# Nanobody design against the bacterial 3-isopropylmalate dehydratase small subunit

Target sequence: MIPFTNFESRLIKLPINNVDTDQIIPARFLKTTSKVGLDKQLFNDWRQDPDFVLNRPESQGLQILLAGDNFGCGSSREHAPWALTQWGFRAVISTSFADIFKQNSLKNSLLPIEVPADVHAELFSSDGPAKIDLPNQTLTTPSGREVHFEVDQFSKHCLVKGVDELGYILEQAPEIAAYEASHPAPINALA

Starting nanobody, numbered sequentially along the chain: QVQLVESGGGLVQPGGSLRLSCVASGFTFSTSYGVAMGWFRQAPGKEREGLSLIRVGGGSETSYSDSVKGRFTISRDNAKNTVYLQMNSLKPEDTAVYYCVAFMRRDGGMYLYWGQGTQVTVSS

Computed backbone of the complex, before any changes:
């Protein structure tokens, strides 16, 4: 994997809630296991409309998708993050993500950023680039507002270093286990 | 409660083969997300080393350490909730206790479960 570096980009604005994985990449394109060319199938049904946001000249080369609530719902498939990254997206900003889409994105160098509703509304109403600093977990809005976002430390490490998740587990499992054992678990001996 | 039970260890001559099995209980492969399973080993006087992992629940990606790549093959059977390690071209250096392991992402953390281990001895 390639290390996830800091970057800035203007936002591609998709103000639609509940965008599901079939809308991101229709199931008819999933019959092969090829990872190549999925960018051409990204949002394929919606891209038939010449006015769809991805078809606009100003969208080319942009790396941040600003989406509505509950992005990536529906069936869990790695094809959706693959299609998004092949198009050129490095991050998706939403108020929430389906858990499975969030996990698959993190494994595939696509950063899912959850923001509060007021930040989300500000981003839709603003112009200009946002800045993403993963090591510091900071999103800087076009107006200069710094917003903290959550990412689990295991995923953050894998993204920042550009390491394969399974390879990292193979090399670091005893260290990871010692760390987890030293922190309070929420759990329950009674279960 | 997650439990991992290894089997298939034993004594084998150099150049021989063994197939290890690990039956998991307390979760189901086909409905799990973010779970990786696989094999570590510990030779006498050495630290545990990772050998191979396979993703269960939503993928089939695999990873191998350089020490076993090309000789060992990891696989799974979702219907049996079981992970396998096919070990070919065994060497005396492969003598160790072999542990099944599961890594689970839950509630923002990574949880680790180990089996009890099965002895593999490669000797003439």

All structures and binding outcomes here are computed, so they are plausible estimates and not measurements.

## The three CDR loops

Trial 1 makes the substitution M110L in the binder's CDR3, and the predicted outcome is no change in binding. Leucine keeps the position hydrophobic with a less flexible side chain. Neither version can be placed reliably on the target, so there are no contacts to compare, and the starting design stays.

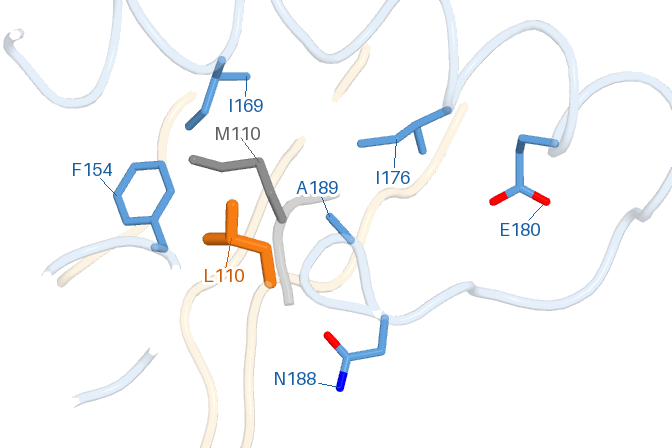
Binder M110L, with the old side chain in gray, the new one in orange and target residues including F154, I169 and A189 in blue. The close-ups each come from a single predicted structure, whose polar contacts are dashed; only those that persist from model to model count as bonds in the text.

All told, the Y33F variant of trial 2 is predicted to bind no differently from the starting design. It removes a hydroxyl from an aromatic ring in CDR1. The binder's placement remains uncertain, and the substitution is dropped.

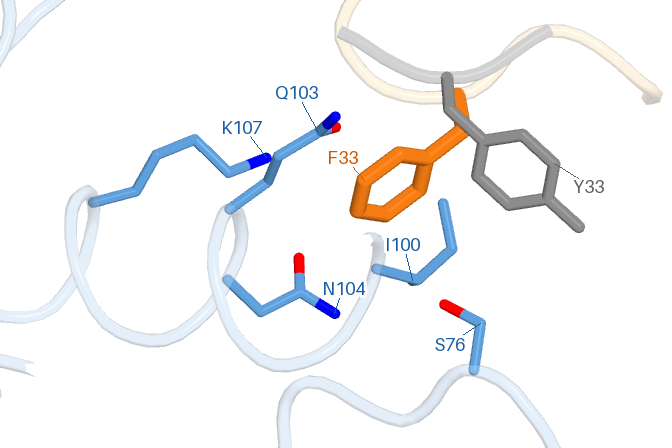
Binder Y33F with target residues I100, Q103, N104 and K107.

In trial 3, the predicted outcome for R55Y in CDR2, compared with the starting design, is a gain. The binder now takes a well-defined position, with Y55 lying against target K107 and L166 and hydrogen bonding to target E165. Tyrosine plausibly suits this mixed surface because its ring covers nonpolar atoms while its hydroxyl reaches a carboxylate. Arginine would also bring positive charge near the lysine. R55Y is carried forward.

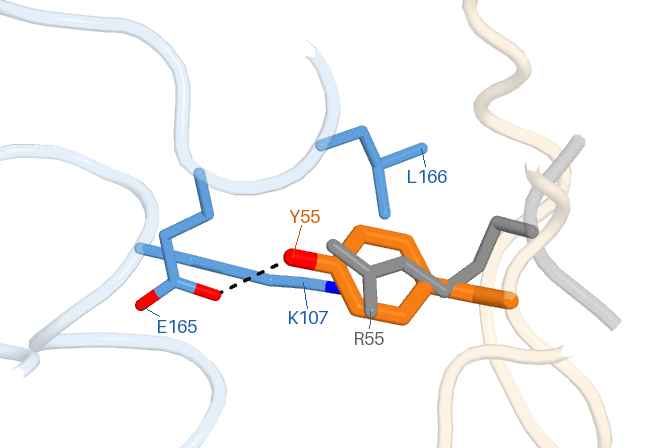
Binder R55Y with target residues K107, E165 and L166.

## CDR3 positions 108 to 113 and the other loops

Trial 4 introduces G109N in CDR3, and predicted binding is about the same as for the best design so far. The binder shifts on the target, but neither glycine nor asparagine makes a lasting contact. Glycine stays.

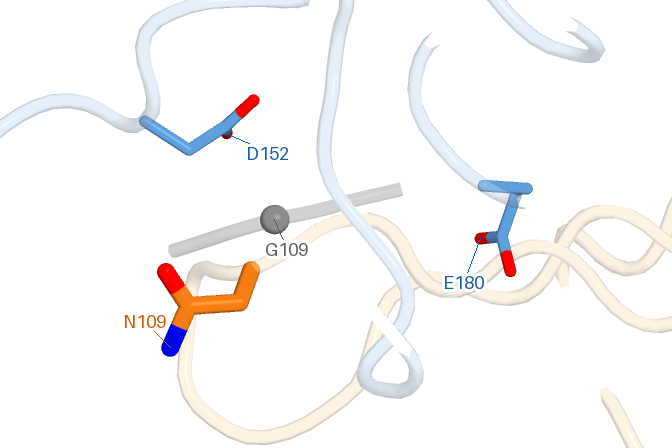
Binder G109N with target residues D152 and E180.

The G108L variant of trial 5 is expected to bind much like the best design so far. The CDR3 glycine only grazes target D152, and the larger leucine finds no consistent partner for its hydrophobic surface. The variant is set aside.

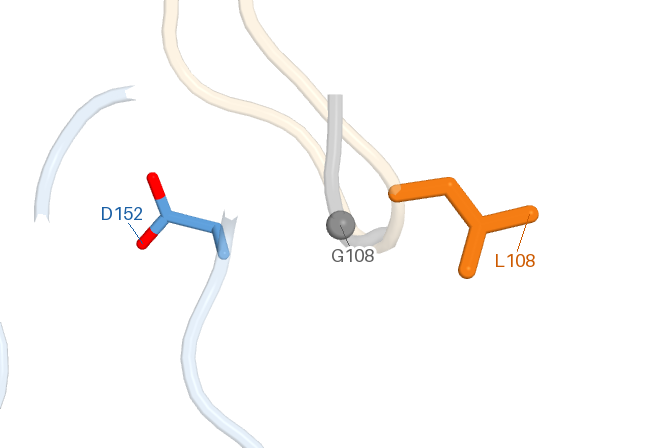
Binder G108L with target residue D152.

For trial 6, which combines G59D in CDR2 with G108L and M110L in CDR3, the computed result against the best design so far is a gain. Binder M110 rested on target F154. L110 keeps that contact, adds target I169 and A189, and forms a hydrogen bond from its backbone to that of A189. Binder L108 trades the glycine's faint contact with target D152 for a backbone hydrogen bond to target N188. Binder D59 looks less helpful, placing negative charge beside target E78, which the glycine only brushed.

The added CDR3 contacts may outweigh that repulsion, but no single substitution can take the credit. Each leucine was neutral alone, although M110L was tried before the binder had a settled position. All three are carried forward.

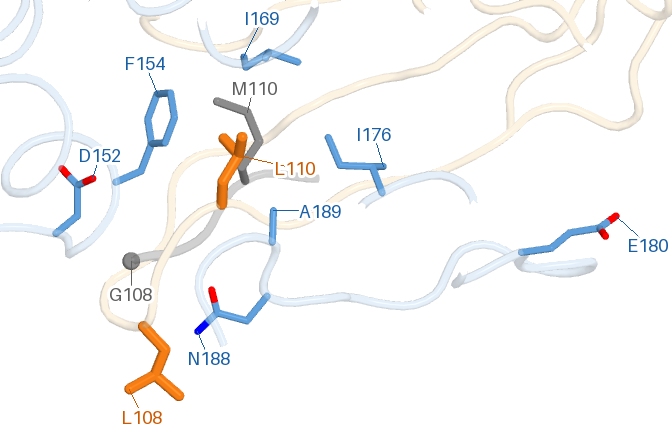
Binder M110L and G108L with target residues including D152, F154, I169, N188 and A189.

Trial 7 makes the substitution Y113L in CDR3, and the predicted outcome is a decline. The tyrosine lightly touches target P186, whereas the leucine sits against target I187 and the binder moves. Binder L112 gains contact with target E180, and binder E61 leaves the like charge of target D164. These changes look harmless or helpful, so the contacts do not explain the decline. Y113 stays.

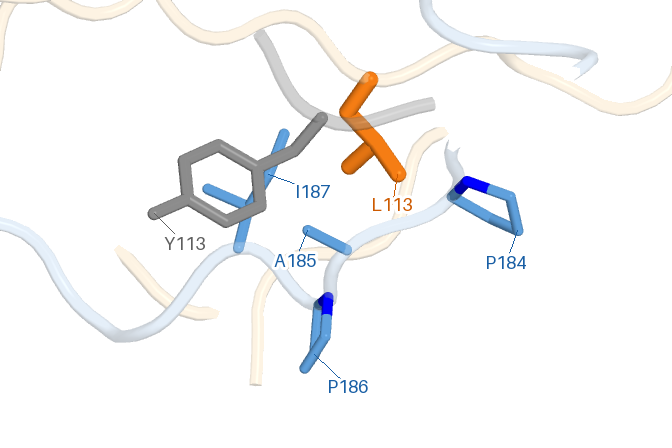
Binder Y113L with target residues P184, A185, P186 and I187.

Overall, the trial 8 variant, with V35S in CDR1 and G109N in CDR3, is predicted to bind more strongly than the best design so far. Position 35 has no stable target contact before or after. Position 109 stays peripheral, skimming target Q153 and N188, with D152 now in place of F154.

The clearer changes are elsewhere. Binder L108 settles against target E150 and D152 and forms a main-chain hydrogen bond with the backbone of Q153. Binder E61 moves away from target D164, while binder L110 loses target I169. A better-seated CDR3 may explain the gain, though this trial does not separate the two substitutions. Both are kept.

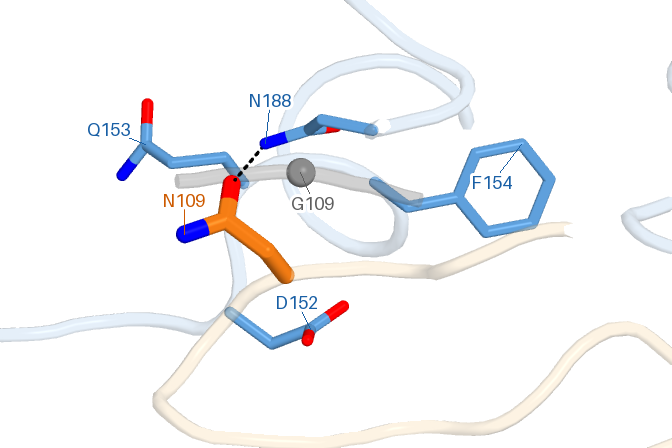
Binder G109N with target residues D152, Q153, F154 and N188.

## Around target E165

In trial 9, the modelled outcome for Y55N in CDR2, relative to the best design so far, is a large loss. Asparagine hardly reaches target K107 and L166, which the tyrosine covered, and the hydrogen bond to target E165 is gone. A short polar side chain apparently cannot replace the ring's reach and surface. Y55 is retained.

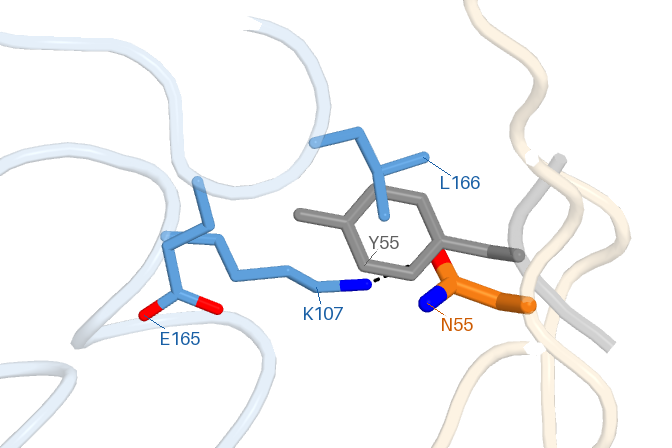
Binder Y55N with target residues K107, E165 and L166.

Trial 10 brings R105D into CDR3, and predicted binding declines steeply. The arginine forms salt bridges with target D152 and E165 and a hydrogen bond to target S155. With aspartate, the binder no longer has a reliable placement at all. The likely reason is that a short, negative side chain gives up these bonds and is repelled by the acidic site. R105 is retained.

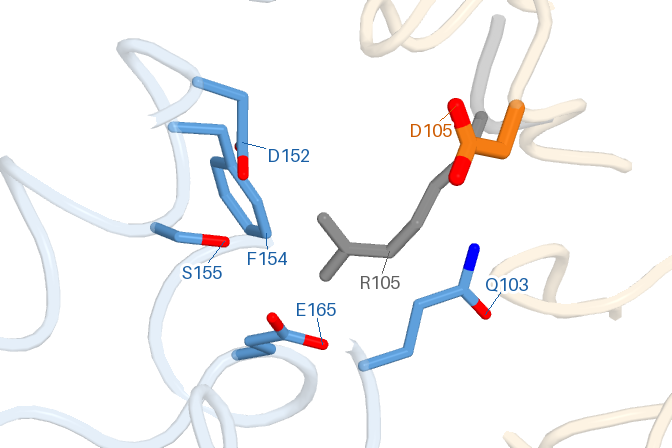
Binder R105D with target residues including D152, S155 and E165.

## The target's nonpolar surface

On balance, the L110I variant of trial 11 is expected to bind more weakly than the best design so far. Both isomers contact target F154, and binder framework residue F40 gains target L170. However, binder L108 loses its contact with target E150 and its backbone hydrogen bond with Q153. Isoleucine branches closer to the backbone, which may disturb the neighbouring part of CDR3. L110 stays.

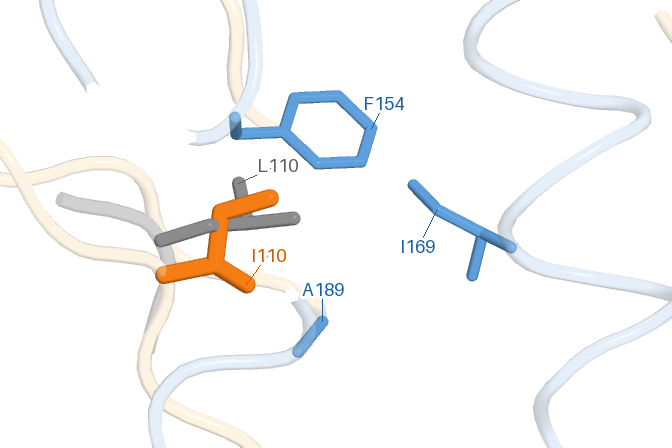
Binder L110I with target residues F154, I169 and A189.

For trial 12, pairing G58N in CDR2 with L112F in CDR3, the predicted result against the best design so far is a loss. Binder N58 rests on target S76 and hydrogen bonds to it, where glycine made only slight contact. Binder F112 keeps the leucine's contact with target I176 but exchanges I187 for A189.

The salt bridge to target K107 passes from binder E61 to D59, and E61 ends up near the like charge of target D164. Binder L108 again loses its backbone bond with target Q153. These indirect costs may exceed the local gain, and neither substitution is kept.

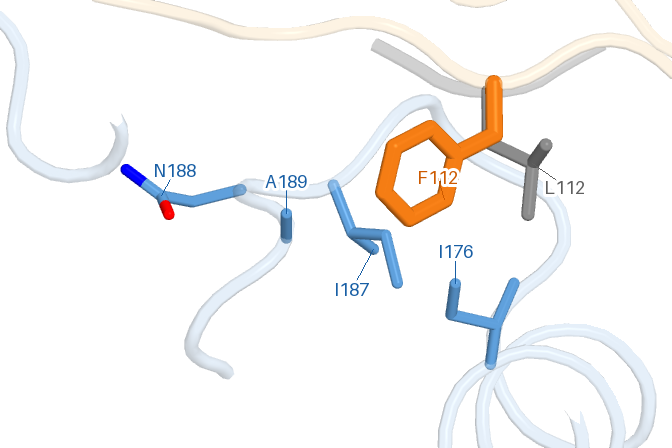
Binder L112F with target residues I176, I187, N188 and A189.

Trial 13 makes the substitution A36I in CDR1, and the predicted outcome is an improvement. Alanine scarcely reaches target L166, while isoleucine fits against it, probably filling space beside this helical leucine. Binder L108 also gains target V151. The improvement comes even though binder E61 moves close to target D164. A36I is carried forward.

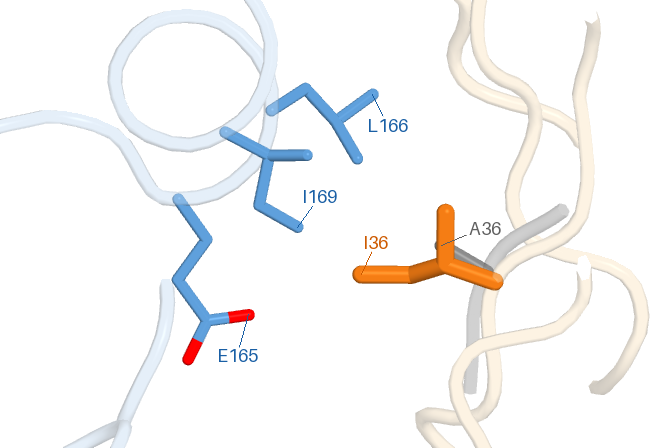
Binder A36I with target residues E165, L166 and I169.

## Near target E78 and the target's C-terminal region

Taken together, E61T in CDR2 with M104V and L112P in CDR3 give a trial 14 variant predicted to bind no differently from the best design so far. Threonine removes the negative charge near target E78 and D164 and makes only glancing contact with target E78, K107 and L166. Position 104 has no persistent contact in either form.

Binder P112 lies on target I187, where the leucine lay on E180. Binder F103 also gains target I187, binder N109 gains target P186, and binder L110 forms a backbone hydrogen bond with I187. These additions bring no net benefit, and the variant is dropped.

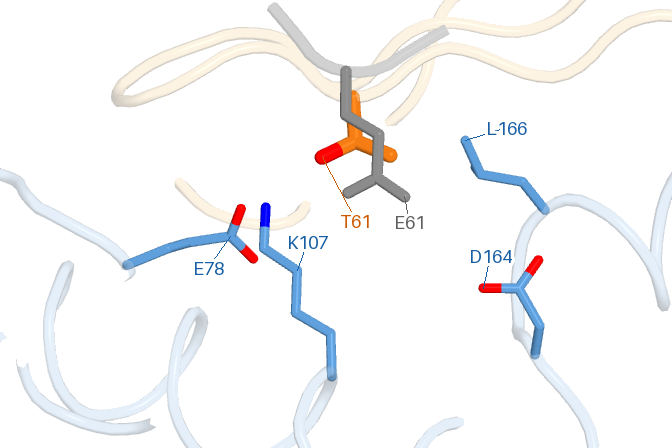
Binder E61T with target residues E78, K107, D164 and L166.

In trial 15, the computed outcome for L112P alone, against the best design so far, is a wash. Proline exchanges target E180 for Y179 and I187, and binder F103, N109 and L110 gain the same contacts as in trial 14. The rigid residue seems to offer a different but equivalent fit against the target's tail. L112 stays.

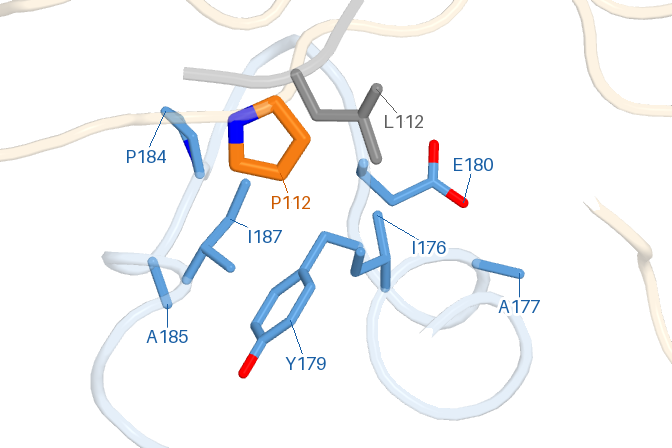
Binder L112P with target residues including Y179, E180 and I187.

Trial 16 combines G57A and E61T in CDR2 with L112P, and the predicted outcome is a large decline. Position 57 holds no regular target contact as glycine or alanine. Binder T61 sheds the like-charge pairing and brushes target E78 and L166, while binder P112 stays on target E180. Binder F103 and L110 engage target I187 and binder Y111 meets target P186, but binder L108 loses target V151.

The contacts do not account for a decline this large. One possibility is that CDR2 needs a backbone shape at position 57 that glycine adopts more easily. The variant is dropped.

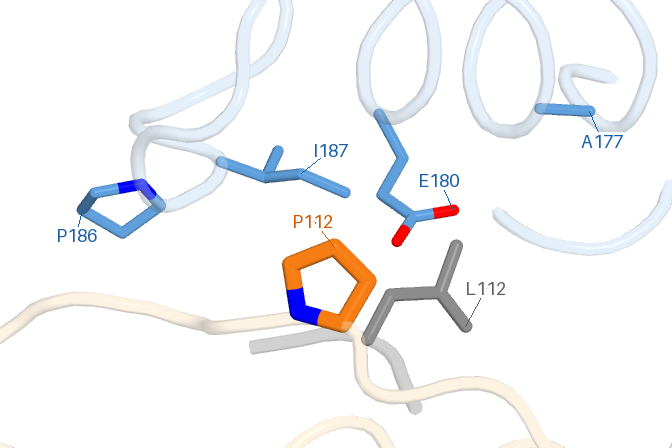
Binder L112P with target residues A177, E180, P186 and I187.

All told, the trial 17 variant with E61T and L112P is predicted to bind more weakly than the best design so far. Its contact changes match trial 14: binder T61 loses the charge near target E78 and D164, and CDR3 gains contacts with target P186 and I187.

Since L112P alone was neutral, E61T appears costly in this pairing despite relieving a repulsion. M104V seems to offset that cost in trial 14, for reasons the contacts do not show, while G57A seems to deepen it in trial 16. Neither E61T nor L112P is kept.

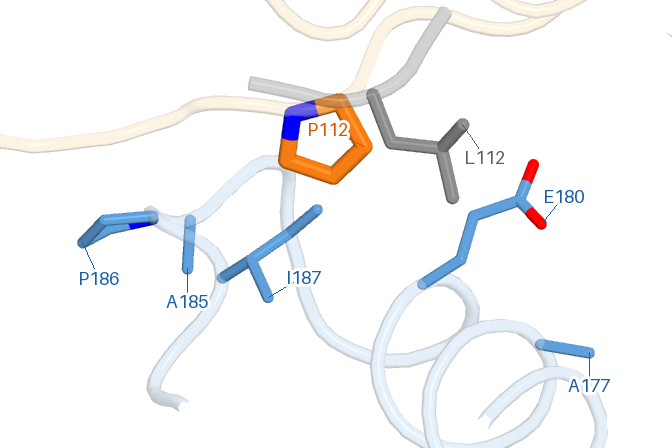
Binder L112P with target residues including E180, A185, P186 and I187.

In trial 18, the predicted outcome for D59E in CDR2, compared with the best design so far, is neither gain nor loss. The longer glutamate reaches the backbone of target E78 with a hydrogen bond, but it remains near that residue's negative charge, which may limit any benefit. D59 stays.

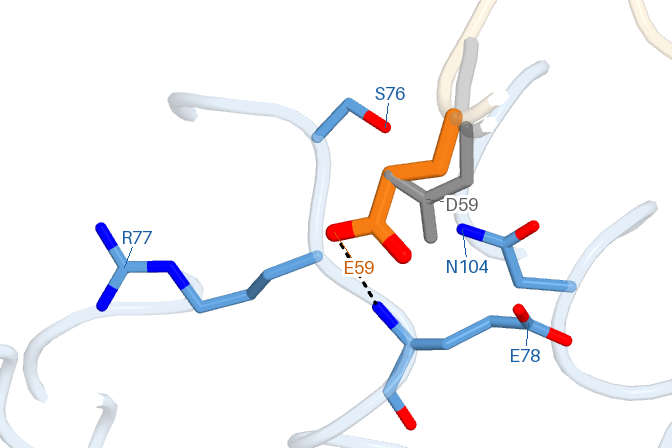
Binder D59E with target residues S76, R77, E78 and N104.

## The whole interface

The best design overall comes from trial 13 and carries V35S, A36I, R55Y, G59D, G108L, G109N and M110L. It is predicted to bind far better than the starting nanobody, and its interface is modelled with confidence.

Final sequence: QVQLVESGGGLVQPGGSLRLSCVASGFTFSTSYGSIMGWFRQAPGKEREGLSLIYVGGDSETSYSDSVKGRFTISRDNAKNTVYLQMNSLKPEDTAVYYCVAFMRRDLNLYLYWGQGTQVTVSS

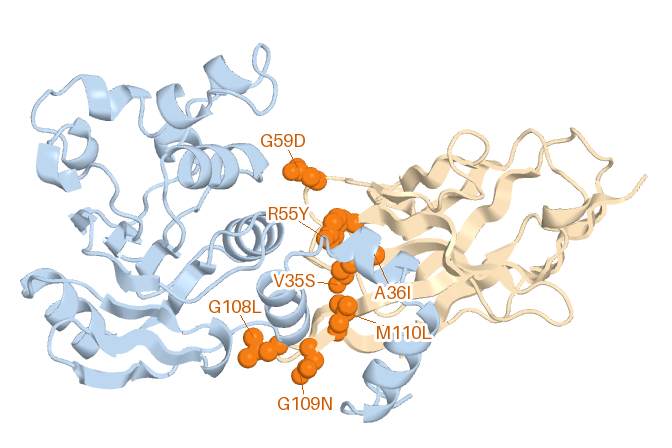
The final complex, with the target in pale blue, the binder in pale orange and the side chains that differ from the start as orange spheres.

## What this target wants from a binder

The predictions favor two anchors around target E165. One is tyrosine at binder position 55, which also covers target K107 and L166. The other is arginine at position 105, whose positive charge bridges target D152 and E165.

They also favor hydrophobic cover for the target's helical surface from L166 to I176. Isoleucine does better than alanine at binder position 36, and binder F40, L53 and F103 share this surface, though none of those three was varied. In CDR3, the preferred arrangement has leucine at position 110 on target F154 and leucine at position 108 along target E150 to D152, with its backbone bonded to Q153. Both leucines entered as part of a combination, so a substitution that is neutral alone can still belong in a better design.

The predictions argue most strongly against a short polar residue at binder position 55 and a negative charge at 105. They also disfavor isoleucine at 110, leucine at 113, the G58N and L112F pair and, less directly, alanine at 57. Extra contacts with the target's tail do not by themselves improve predicted binding, and no variant that removes the charge of binder E61 comes out ahead.